# Mutations in a minibinder against archaeal nascent polypeptide-associated complex protein

The target was the nascent polypeptide-associated complex protein from Archaea.

Target sequence: MQRRINPREANRMMQRMGMQLKQIDDVTRVVIESATKKIIIDEPEVAIVTVQGQTVYQVGGGRTREEGPASASSDEDAKLVAAQAGVSAEEATNALRQSGGDLAQAIILLKQKKPS

Starting binder sequence: SIKVPEESLEVKPIRRNGRPMVRMLGRFSFRDLDGEIRRVINPTEADTEAEGLRALEQAAFLYAVRKIAAQ

All structures and effects on binding were computed rather than measured.

1. The binder mutation R66->L gave a predicted loss relative to the starting design. R66, in the binder's helix, had rested against target L21. The variant could not be placed reliably on the target, so contacts did not explain why leucine fared poorly beside a nonpolar partner. The starting design remained the running best.

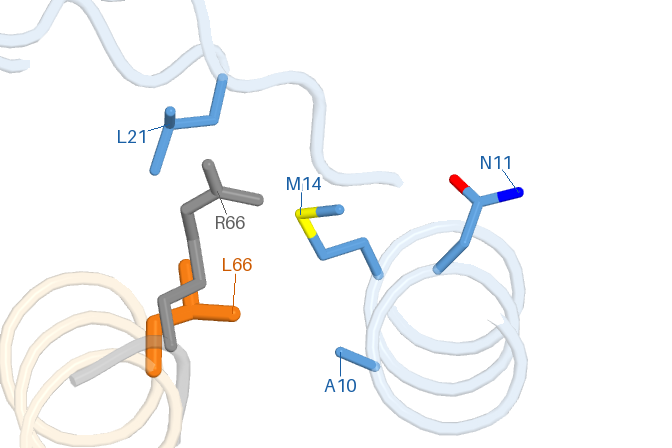
Binder R66->L near target M14 and L21, with the old side chain gray, the new one orange and target residues blue. Here and below, any dashes link polar atoms that lie close in one sampled model; only those that persist from model to model count as bonds in the text.

2. Together, R27->A, L33->A and R54->E underperformed in silico and were dropped. Binder strand residue R27 had formed a salt bridge with target E66, loop residue L33 had touched target R4, and helix residue R54 had hydrogen-bonded to target Q52. Shortening side chains and reversing a charge may have disrupted these contacts, but the new arrangement was uncertain.

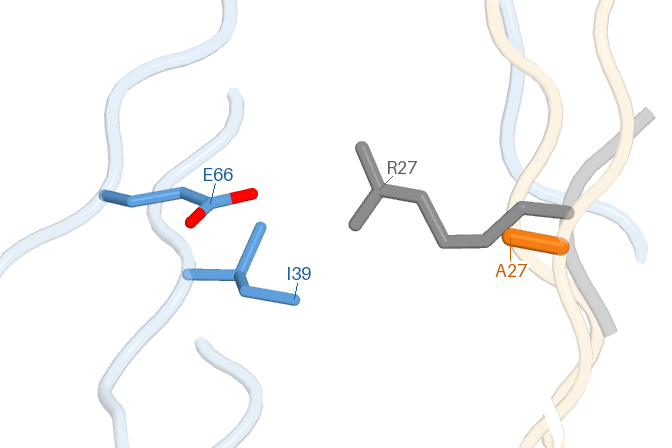
Binder R27->A with target I39 and E66.

3. The pair I41->L and A70->G was predicted to be deleterious and was discarded. Binder I41, in the third strand, had contacted target I41 and paired backbones with target V59, whereas binder A70 had no stable partner. No reliable complex emerged. Leucine favors strands less than isoleucine does, and glycine tends to destabilize helices, so either could have contributed.

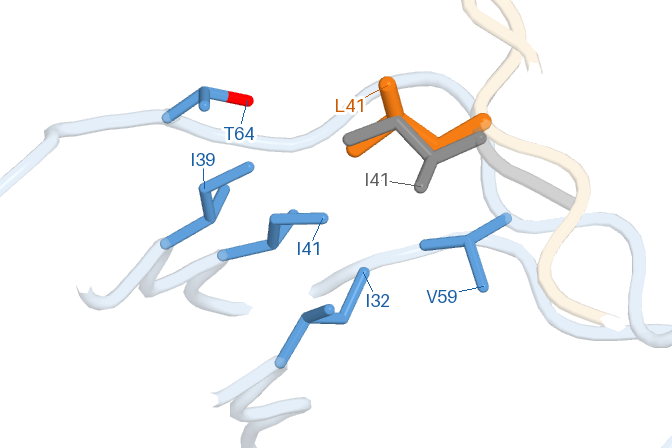
Binder I41->L with target I32, I41 and V59.

4. L62->M produced a large predicted gain and became the running best. From the binder's helix, leucine had contacted target M14, M19, L21 and V49. Methionine kept M14 and M19 and exchanged the others for the target's helical M13 and M17. Its flexible, nonpolar side chain probably fitted this methionine-rich surface better than branched leucine. Binder V40 also gained contact with target G60.

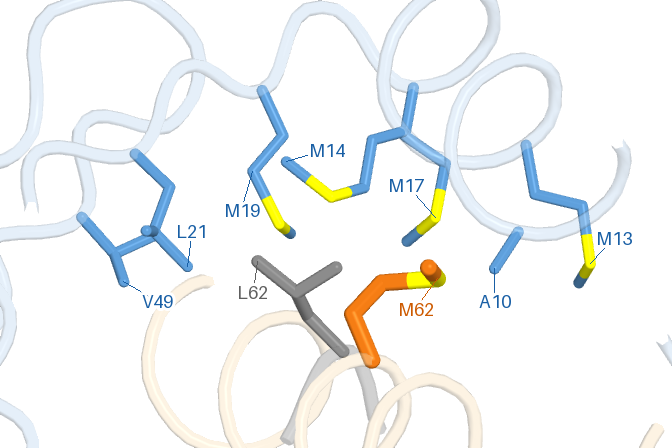
Binder L62->M among target M13, M14, M17 and M19.

5. With V40->L and A46->Y, predicted binding was much weaker, and neither was kept. In the binder's third strand, V40 had lain against target Q58 and G60, while A46 had grazed target Q54. Larger side chains may have crowded the paired strands, although no dependable model was available to show this.

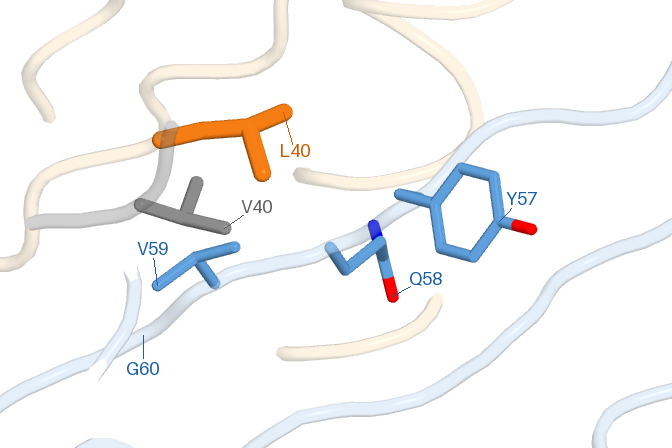
Binder V40->L, overlaid on the earlier pose, with target Q58 and G60.

6. A69->I was predicted to be severely damaging and was rejected. The alanine, near the end of the binder's helix, had sat against target I5 and N6. The variant's position was unresolved, but a β-branched residue plausibly suited both the helix and this close approach less well.

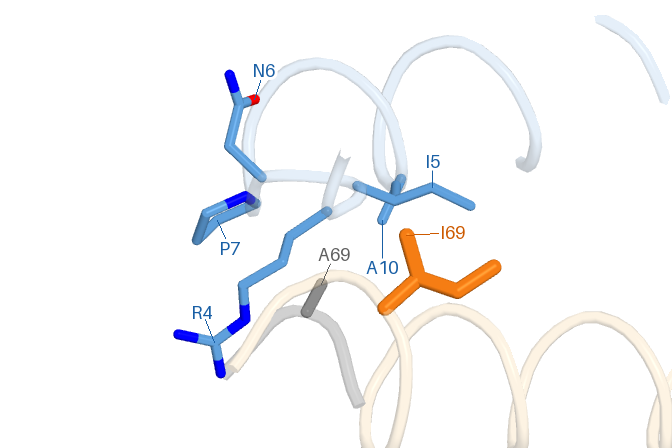
Binder A69->I, overlaid on the earlier pose, with target I5 and N6.

7. R66->F caused a large predicted loss, leaving the running best unchanged. Binder R66 had contacted target M14 and L21, and the phenylalanine variant found no convincing placement. Together with step 1, this suggested that hydrophobicity alone could not replace arginine's flexible stem and charged tip.

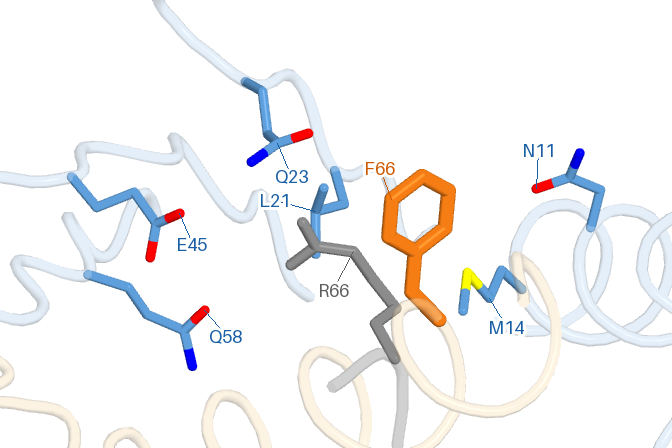
Binder R66->F with target M14, L21 and E45.

8. The combination of E10->I, Y63->H and R66->M strongly underperformed in silico and was set aside. Binder E10, in the first strand, had made a salt bridge with target K37, which isoleucine cannot form. In the binder's helix, Y63 had met target Q58, and R66 target M14 and L21. The new contacts were uncertain, and the loss could not be assigned to one mutation.

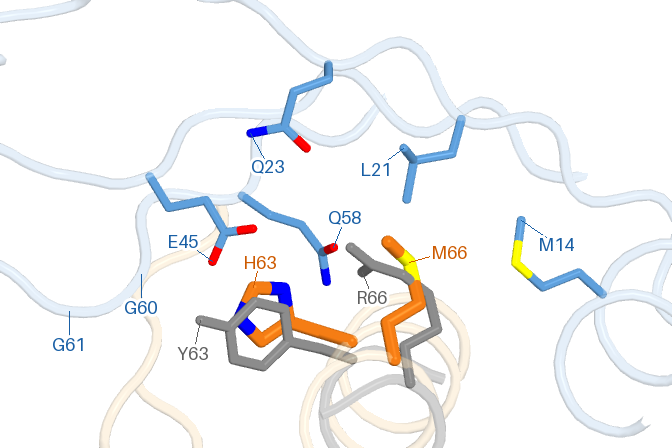
Binder R66->M and Y63->H, overlaid on the earlier pose, with target M14, L21 and Q58.

9. I41->T with E51->Q was predicted to be beneficial, and both entered the running best. Binder T41 kept the backbone hydrogen bond to target V59 but lost the packing against target I41. Binder helix position 51, previously without a steady partner, now brushed target Q54. Elsewhere, binder I2 gained contact with target I5, and binder R31 and L33 with target Q2, while binder A69 left target N6. Neither mutation's contribution was isolated.

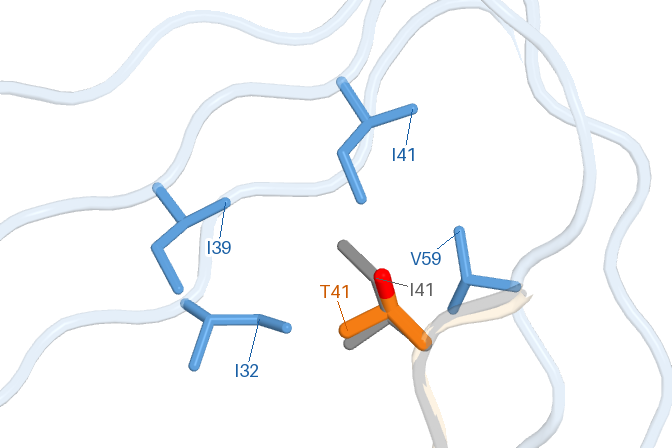
Binder I41->T with target I32, I41 and V59.

10. R27->Q, T41->I and P43->I together outperformed the running best in silico and replaced it. Binder Q27 gave up the salt bridge to target E66 and most contact with target I39, but removed a positive charge near target K37. The restored binder I41 nestled against target I32. Binder I43 kept the backbone bond to target Y57 without proline's packing there. Binder Q51 settled against target Q54 and binder N42 hydrogen-bonded to target Q58, while bonds from binder R39 to target G61 and binder T44 to target Q54 disappeared. Reduced repulsion and renewed nonpolar contact may have outweighed the losses.

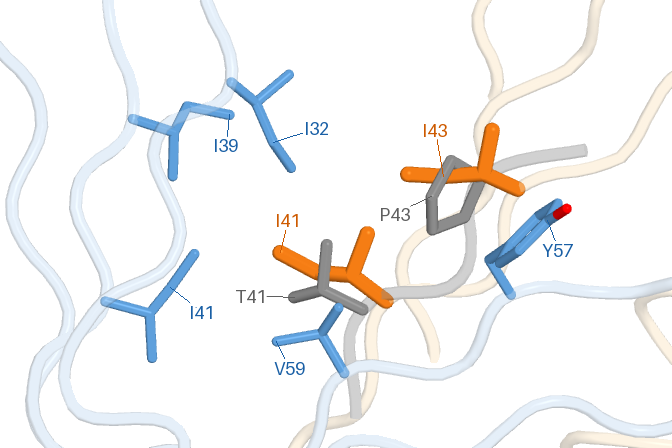
Binder T41->I and P43->I with target I32, Y57 and V59.

11. Q51->S was predicted to be neutral and was not carried forward. The shorter serine only skimmed target Q54, where glutamine had made fuller contact. Binder T44 regained its hydrogen bond to that same residue, possibly compensating.

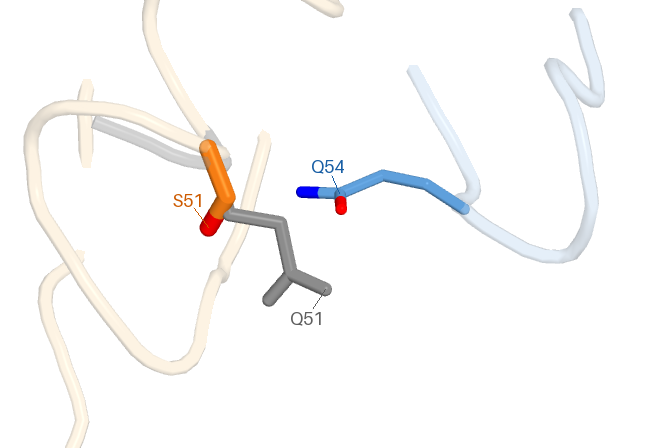
Binder Q51->S with target Q54.

12. Predicted binding was much weaker after T44->W, so threonine stayed. In the binder's third strand, T44 had touched target V56 and hydrogen-bonded to the backbone of target T55. Tryptophan retained only the V56 contact. Binder L33, Y63 and I68 also lost contact with target Q2, G60 and I5, respectively, suggesting that the bulky ring disturbed the wider fit.

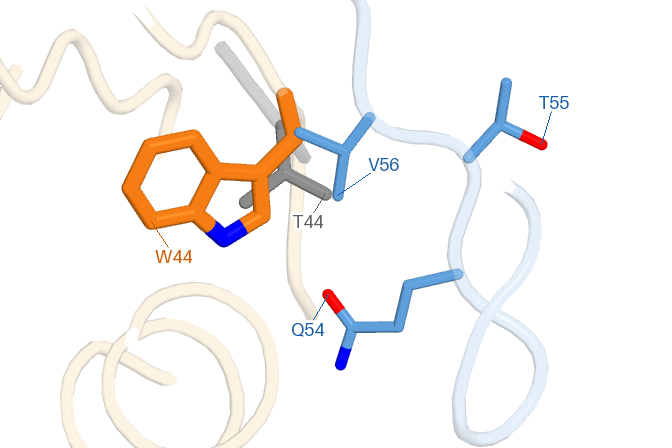
Binder T44->W with target Q54, T55 and V56.

13. I2->M was predicted to be tolerated, with no clear advantage, and was not adopted. This binder loop residue traded packing against target I5 for a glancing contact with target M13. Binder I68 also left target I5, while binder A69 regained target N6. The exact contacts at position 2 appeared to matter little.

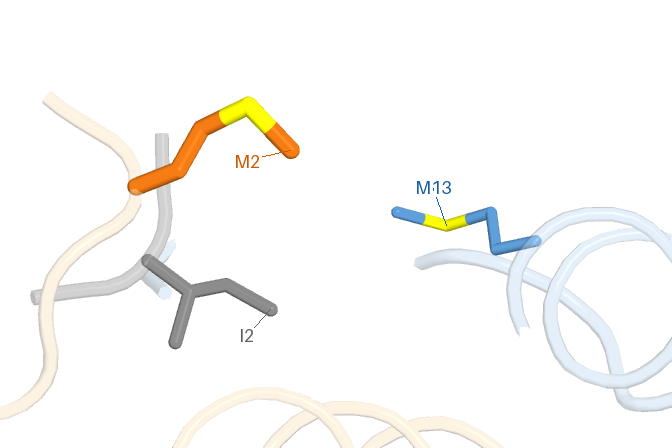
Binder I2->M with target M13, the old binder overlaid on the new pose.

14. Combining L33->K with A69->L led to a predicted loss, and the running best stood. Binder L33 had lain against target Q2 and R3, whereas lysine made no lasting contact, perhaps because R3 repelled it. Binder L69 still reached target I5, but binder V65 lost target A10 and binder I68 lost target I5, consistent with extra bulk displacing the helix end.

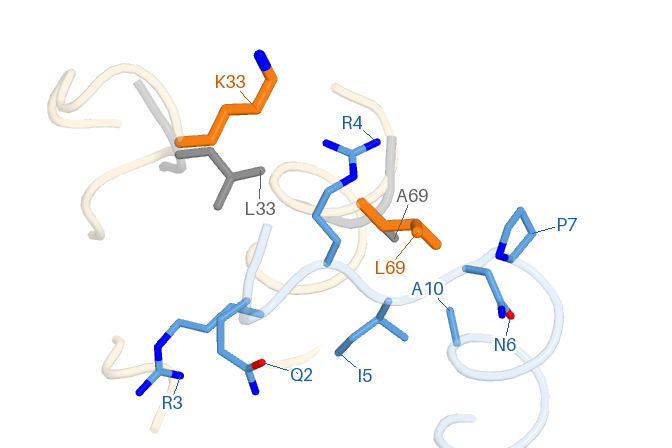
Binder A69->L and L33->K with target Q2, R3 and I5.

15. The set L33->V, V65->L and A69->Q was predicted to be damaging and was not retained. The shorter binder V33 no longer held target Q2 and R3. Binder V65 had fitted against target I5, A10 and M13, but leucine only grazed I5 and M13. Binder Q69 added target N6, while binder Q58 lost target M17 and binder I68 lost target I5. Looser packing along the target's N-terminal region was a likely cause.

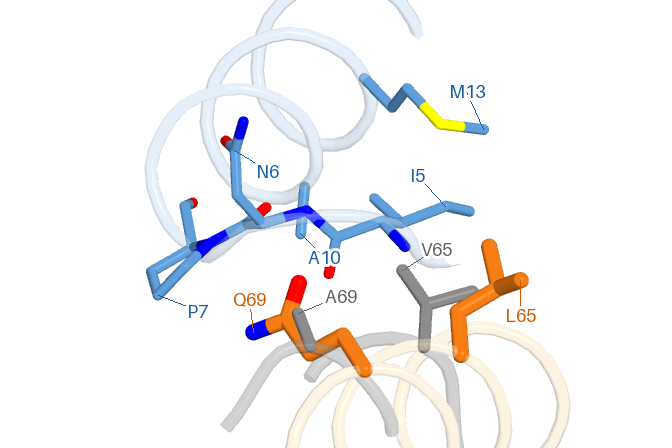
Binder A69->Q and V65->L with target I5, N6, A10 and M13.

16. R31->H with K67->N underperformed in silico and was dropped. Either residue at binder strand position 31 touched target Q2 only lightly. In the helix, binder K67 had formed a salt bridge with target E45, whereas the shorter, uncharged asparagine had no steady partner. That lost pairing offered the simplest explanation, although other contacts also shifted and the mutations were not tested separately.

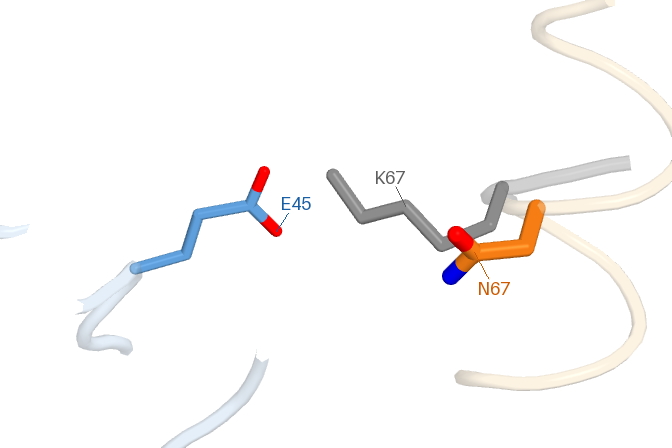
Binder K67->N with target E45.

The best design overall came from step 10. It carried R27->Q, P43->I, E51->Q and L62->M, and its predicted binding was much stronger than that of the starting design.

Final binder sequence: SIKVPEESLEVKPIRRNGRPMVRMLGQFSFRDLDGEIRRVINITEADTEAQGLRALEQAAFMYAVRKIAAQ

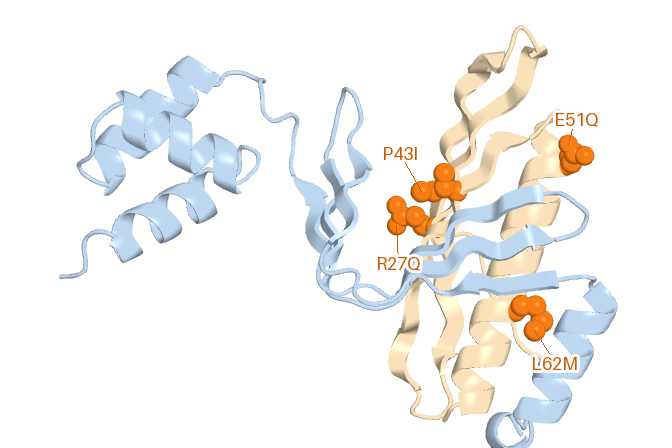
The final complex, with the target pale blue, the binder pale orange and side chains that differ from the start as orange spheres.

Overall, the predictions favored a binder strand that paired with target Y57 and V59, beside a helix covering the target's methionine-rich surface. The clearest preference was for flexible, nonpolar methionine at binder position 62. The favored helix also had compact V65 and A69 facing target I5, and long, positive R66 and K67, both salt-bridged to target E45 in the final model. The favored strand had a small hydrogen-bonding residue at 44. Support for binder V40, I41, I43, L33, V65 and K67, and for uncharged residues at 27 and 51, came only from combined mutations. The predictions argued against hydrophobic replacements at binder position 66, tryptophan at 44 and isoleucine at 69 and, less directly, against other bulky residues at 69 or removing the charge at 67.